# A nanobody against a PqqD family chaperone

This site asks a binder to handle two kinds of chemistry at once. Its helices mix acidic and polar side chains with hydrophobic ones, while the neighbouring strands offer nonpolar surface and backbone for hydrogen bonding. Covering the greasy parts risks stripping water from polar groups that then need new partners.

The target is a lasso peptide biosynthesis PqqD family chaperone from Gammaproteobacteria, possibly a single domain of it. The binder is a 113-residue nanobody, numbered sequentially along its chain. All structures and outcomes here are computed, and none has been checked by experiment.

Target sequence: MLNINKTIKRTEGIVEVVIDGELVMMSIENGAYYGLDTVASRVWELIEKPQTIKAICEQLLEEFDVTKEQCLEDIFTFLNSMDEQKVIDIVN

Starting nanobody: QVQLQESGGGLVQPGGSLRLSCAASGTLENIPALGWYRQAPGKERELVASITSREKTIYAESVEGRFTISRDNVKNTLYLQMNSLKPEDTAMYYCRDFFRGSWGQGTQVTVSS

This is the structural model for those sequences.
Amino acid sequence: MLNINKTIKRTEGIVEVVIDGELVMMSIENGAYYGLDTVASRVWELIEKPQTIKAICEQLLEEFDVTKEQCLEDIFTFLNSMDEQKVIDIVN
Amino acid sequence: QVQLQESGGGLVQPGGSLRLSCAASGTLENIPALGWYRQAPGKERELVASITSREKTIYAESVEGRFTISRDNVKNTLYLQMNSLKPEDTAMYYCRDFFRGSWGQGTQVTVSS
């Protein structure tokens, strides 16, 4: 269901902390921790306020040496799993 | 924390099939997203397929319809079934934990005519 025109925002109630240079998200509702690597951490930072997937990808392409196709595939994987874990909301 | 080990690569003729396995040392069920990447000589590592804990999948356009990713929480293993293999599928294949950024050591797939 994700496409580049969908808007992503953080779900309220997610707590974050940096451990050993990596972002760790905690969902109090889910009782779970999610460690994030550098790219996933950057995606999380970019959605501090609502952003389209297109905008997220455009920013990542400026910061990382990846193709647009690879960037979108990685982003969709991250966002699908984050949606499943209820740490983001998808807004149309 | 989760260690990943790929296996199942080999030499195969065009049109053939292979099934790659990725064994995890931890519980696969707790990993929110896993995937297979490949890297051909002189090229960047690219996503082949990914799967979430609820089994939502994404495939690279070049493999869609030919490859199938799956995960088995009982055997604690990630799979990639590769059918209708082409010479351009020749690469080292890696499994990846998307959230921790962990990679396996890779298994070689060679499709030779």

Every swap is in the binder, and each variant is built on and compared with the baseline, the best design up to that point.

## 1. E29Y and K56S

E29, in CDR1, has no stable contact with the target, and K56, in CDR2, rests against target N80. With both swaps, predicted binding moves upward, and this variant becomes the baseline.

Y29 lies on target V24, Y33 and G35, while S56 hydrogen bonds to target N80. Binder N30 also gains a backbone hydrogen bond with target Y33, although binder R54 loses its backbone bond to target E84. An aromatic ring plausibly suits these nonpolar strands better than a carboxylate, but the swaps' contributions cannot be separated.

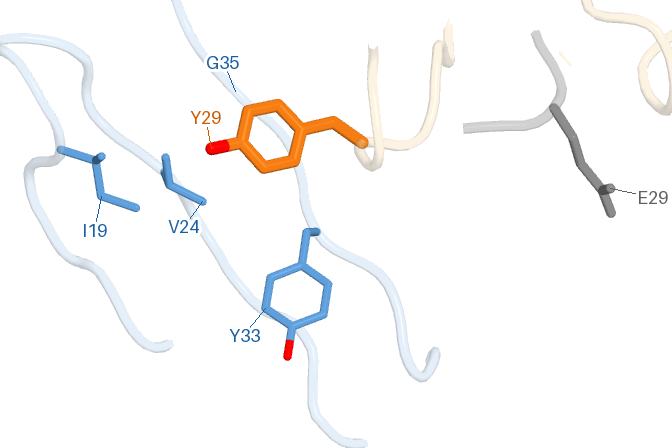
E29Y near target I19, V24, Y33 and G35, with the old binder laid onto the new pose; close-ups show the old side chain gray, the new one orange and target residues blue. Dashes in these pictures mark polar contacts in a single prediction; the discussion ignores those that don't recur across predictions.

## 2. S56K and F99W

S56 hydrogen bonds to target N80. F99, in CDR3, sits against target Y34, L36, F78 and M82 and pairs its backbone with that of target D37. For this variant, predicted binding improves greatly, and both swaps are carried forward.

The restored K56 rests on target N80 again. W99 keeps the phenylalanine's contacts, extends to target S81 and Q85, and hydrogen bonds to S81. Indole seems well matched to a hydrophobic patch with a polar rim, since it offers a broad ring and an NH donor. The lysine may share the credit.

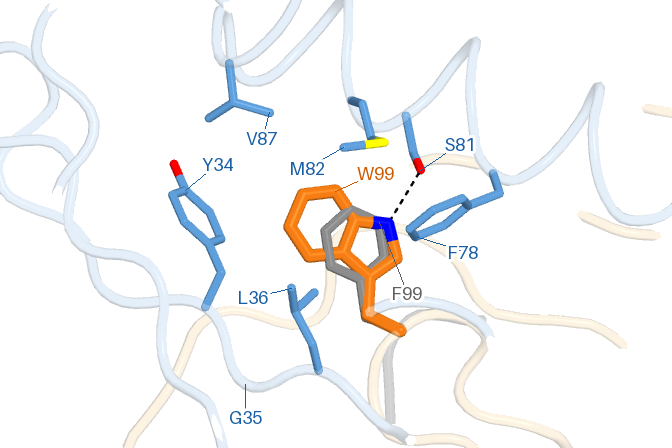
F99W among target Y34, G35, L36, F78, S81, M82 and V87.

## 3. Y29H and G101H

In the current baseline, Y29 only grazes target Y33, and G101, in CDR3, only grazes target D37. The binder with both histidines is predicted to underperform the baseline.

H29 finds no lasting contact. H101 presses on target D37 and hydrogen bonds to it through both backbone and side chain, yet the pair is still a net loss. The cost could lie in giving up the tyrosine's surface, the glycine's flexibility, or both.

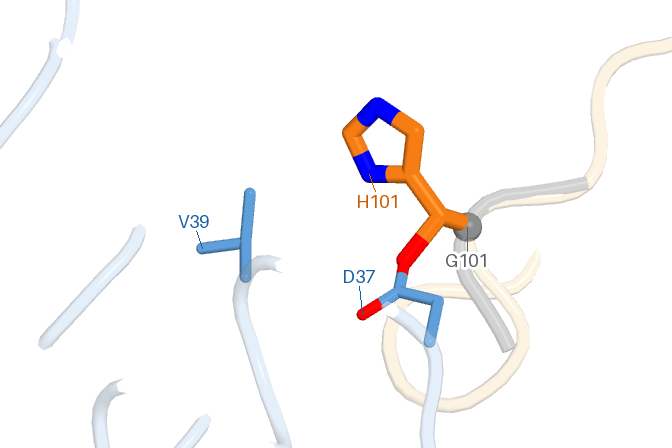
G101H beside target D37 and V39.

## 4. P32I and K56R

P32, in CDR1, lies against target Y34 and Q85, and K56 against target N80. The modelled effect of these swaps on binding is a reduction, so neither is kept.

I32 adds contact with target S81. R56 hydrogen bonds to target N80 and forms a salt bridge with target E84. These apparent gains do not explain the result. Proline may help hold CDR1 in shape, though neither swap is tested alone.

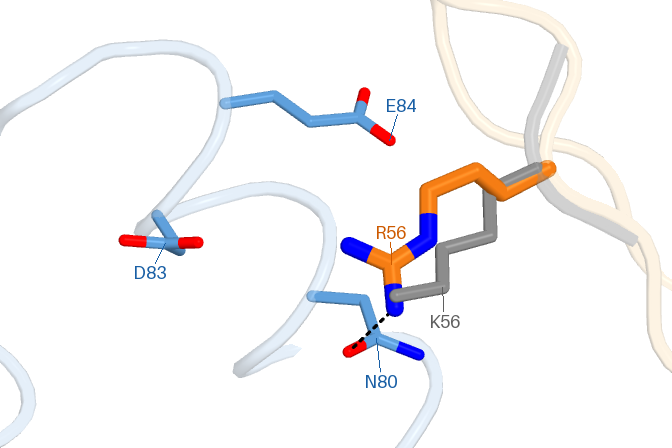
K56R beside target N80, D83 and E84.

## 5. R54K and W99L

R54, in CDR2, leans on target E84 and bonds to it through its backbone. W99 covers the patch around target Y34, L36, F78 and M82. Together, the swaps are expected to lower affinity sharply.

The variant has no reliable predicted pose, so new contacts cannot be read. Lysine preserves the charge at 54, whereas leucine gives up both ring area and the donor for target S81. That makes W99L the likelier cause, without isolating it.

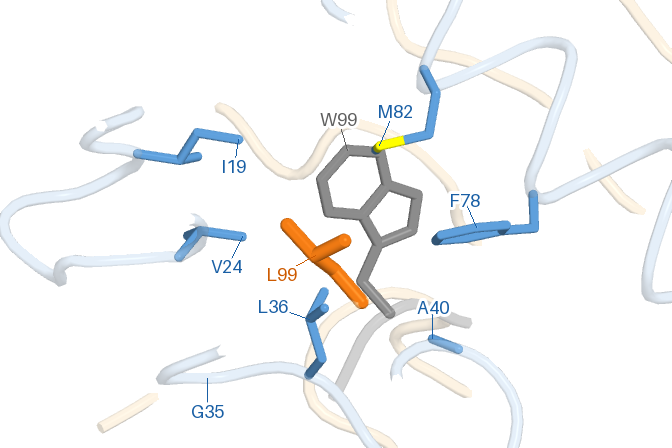
W99L with target I19, V24, G35, L36, A40, F78 and M82.

## 6. W99R

This swap changes only the tryptophan, which contacts the hydrophobic patch and hydrogen bonds to target S81. According to the prediction, W99R probably lowers affinity a great deal.

No trustworthy pose emerges. Arginine is long and can donate hydrogen bonds, but it would bring a charge among target L36, F78 and M82. The position appears to need the indole's broad, uncharged surface.

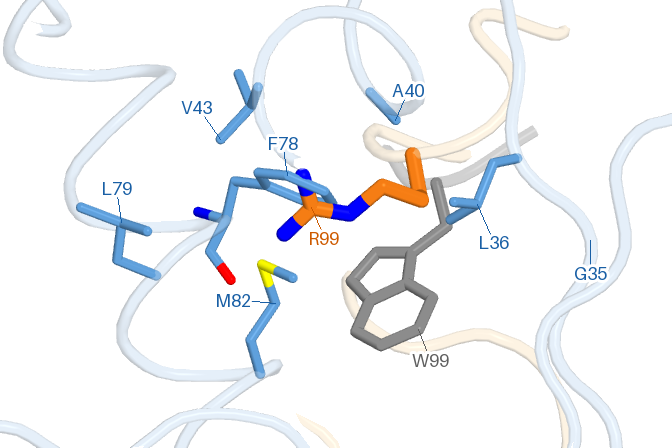
W99R laid onto the earlier design's pose, with target G35, L36, A40, V43, F78, L79 and M82.

## 7. G101M

G101 has no side chain and only brushes target D37. With methionine here, the direction of predicted binding is downward.

M101 rests on target D37, while binder W99 loses contact with target L36. A side chain at 101 may shift CDR3 enough to unsettle the tryptophan, and a nonpolar group is a poor partner for aspartate.

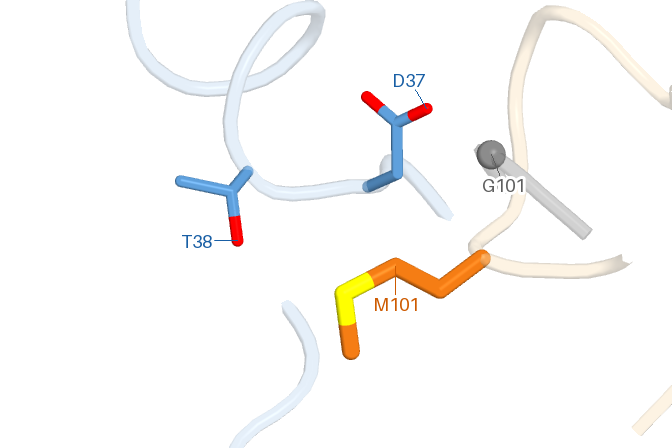
G101M beside target D37 and T38.

## 8. F98Y and W99L

F98, in CDR3, lies on target D74 and T77, next to W99 on the hydrophobic patch. For this variant, computed binding deteriorates severely.

The complex cannot be placed with confidence. W99L is common to this variant and variant 5, which strengthens the suspicion that leucine cannot replace the indole. Whether position 98 tolerates a hydroxyl remains open.

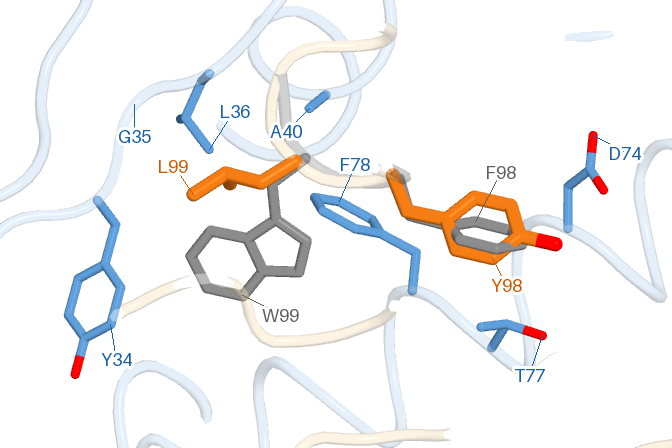
W99L and F98Y laid onto the earlier design's pose, with target Y34, G35, L36, A40, D74, T77 and F78.

## 9. A33I and G101A

Binder A33, in CDR1, lightly touches target T77 and S81, as G101 does target D37. The binder with both swaps is predicted to fall far short of the baseline.

There is no dependable pose to inspect. A branched isoleucine may crowd the target helix where alanine fits. However, G101M is unfavourable alone, so G101A may contribute too.

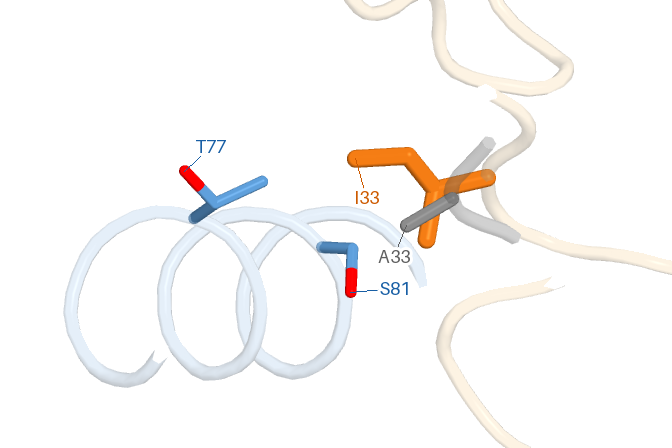
A33I facing target T77 and S81.

## 10. G101L

Leucine now replaces the glycine at the edge of target D37. The predicted effect on binding, judged against the baseline, is a reduction.

L101 contacts target D37 and makes a backbone hydrogen bond to it. Histidine, methionine, alanine and leucine at 101 have all appeared in poorer variants, with methionine and leucine tested alone. A shared explanation is that the loop benefits from glycine's backbone freedom more than from added contact.

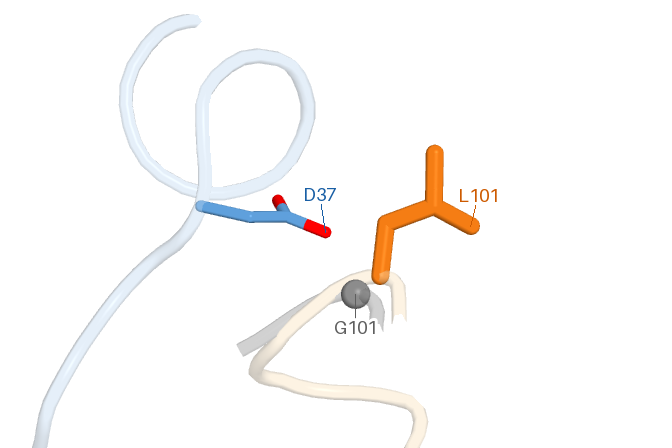
G101L against target D37.

## 11. S50A

S50, in CDR2, sits against target T77 and hydrogen bonds to it. Alanine here is expected to lower affinity steeply.

No convincing pose remains, although the swap removes only a hydroxyl. The bond to target T77 probably helps position the binder on the helix, and without it the threonine could be covered with no polar partner.

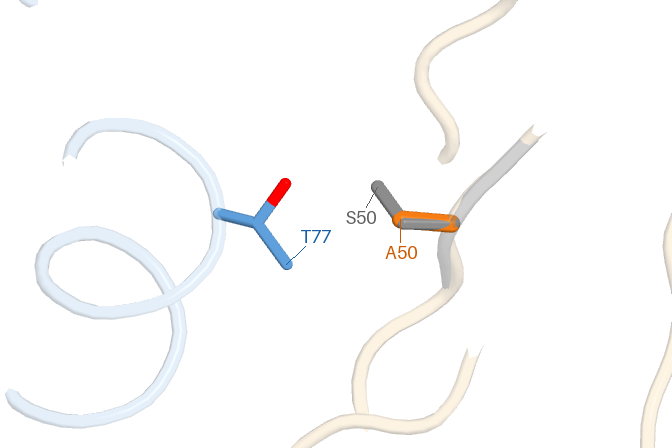
S50A laid onto the earlier design's pose, beside target T77.

## 12. R54V and F98P

R54 contacts target E84 and bonds to it through its backbone, while F98 covers target D74 and T77. The prediction is that this pair probably lowers affinity.

V54 still touches target E84 but lacks the hydrogen bond, and P98 only skims target A40, T77 and F78. CDR1 gains contacts on the strands, while binder T52 and K56 leave target N80. A looser grip on the helix may be responsible, and either swap could cause it.

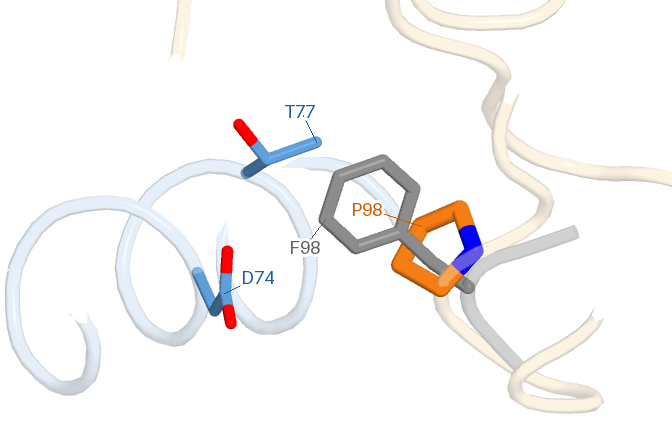
F98P near target D74 and T77.

## 13. T52I and W99Y

T52, in CDR2, touches target N80, S81 and E84 and hydrogen bonds to E84. W99 spans the hydrophobic patch and bonds to target S81. With both replaced, predicted binding moves steeply downward.

The pose is too uncertain to interpret. Tyrosine is aromatic, but its ring is smaller than indole and its donor points elsewhere. That fits the other losses at 99, although T52I could also be at fault.

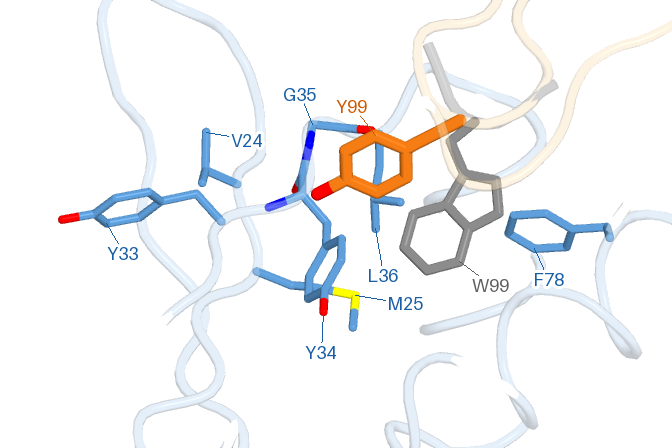
W99Y laid onto the earlier design's pose, with target V24, M25, Y33, Y34, G35, L36 and F78.

## 14. T52Y

Here only T52 changes, the residue that touches target N80, S81 and E84 and bonds to the glutamate. For the T52Y variant, predicted binding improves, making it the new baseline.

Y52 covers the same residues without that hydrogen bond. Binder S53 and K56 now contact target E84, and binder N30 regains its backbone bond with target Y33. Binder R54 leaves E84, and S53 loses its bond to target Q85. A broad ring lying along the helix, with the accompanying loop adjustments, seems to outweigh the lost bonds.

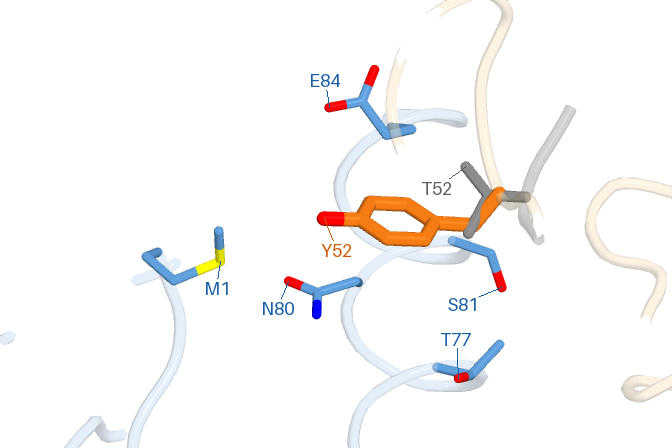
T52Y with target M1, T77, N80, S81 and E84.

## 15. S53W

S53, next to the new tyrosine in CDR2, rests on target E84. The binder with S53W is predicted to bind far more weakly than the baseline.

It yields no credible pose. Indole is probably too bulky here, and the polar end of the helix offers it little hydrophobic surface.

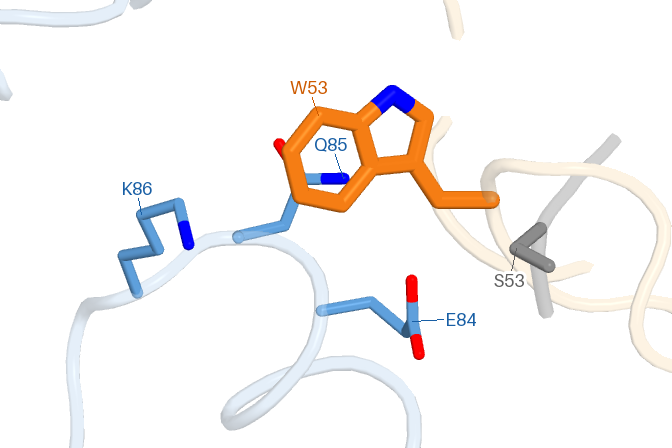
S53W laid onto the earlier design's pose, near target E84, Q85 and K86.

## 16. Y52L and I58L

Y52 lies across target N80, S81 and E84, while I58, also in CDR2, just reaches target T77. The computed effect of these swaps on binding is a large reduction.

L52 keeps target N80 and S81 but loses E84, and L58 has no persistent contact. Binder K56 also leaves E84, and binder S50 loses its contact and hydrogen bond with target T77. That last change echoes S50A and may explain much of the drop, though it cannot be assigned to either swap.

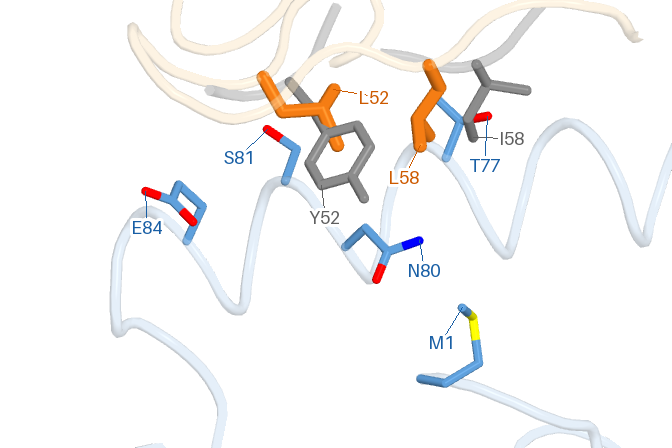
Y52L and I58L with target M1, T77, N80, S81 and E84.

## The resulting design

The best design is variant 14, which differs from the start by E29Y, T52Y and F99W. It is predicted to bind far better than the starting nanobody, and its modelled interface is confident.

Final nanobody: QVQLQESGGGLVQPGGSLRLSCAASGTLYNIPALGWYRQAPGKERELVASIYSREKTIYAESVEGRFTISRDNVKNTLYLQMNSLKPEDTAMYYCRDFWRGSWGQGTQVTVSS

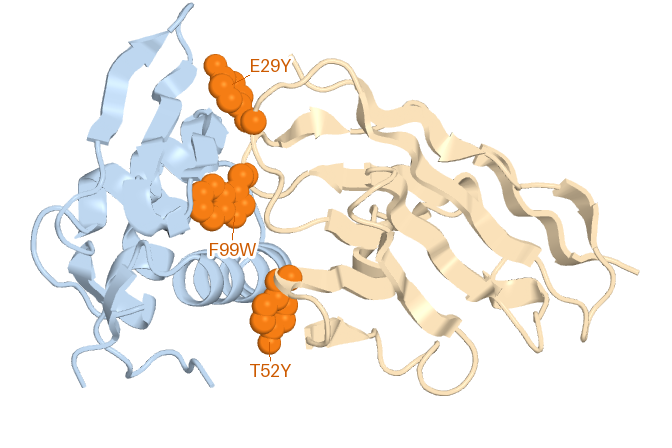
The whole final complex, with the target pale blue, the binder pale orange and side chains that differ from the start as orange spheres.

## What this target wants

The predictions favour tryptophan at binder position 99, covering target Y34, L36, F78 and M82 and hydrogen bonding to target S81. On the helix, they favour serine at 50 to bond with target T77 and tyrosine at 52 to lie across target N80, S81 and E84. Tyrosine at 29 appears to suit the strands, although it was never changed alone.

Around these positions, the final model pairs binder K56, R96 and R100 with target E84, D74 and E22, respectively. Binder N30 and W99 make backbone bonds with target Y33 and D37. These contacts look worth preserving, but their individual value is untested.

The predictions argue against replacing the indole at 99, removing the hydroxyl at 50, putting a bulky ring at 53 or giving up glycine at 101. Evidence from paired swaps also leans toward keeping binder P32, A33 and F98. Extra contacts alone are a poor guide here, since several variants gain them and are still predicted to bind less well.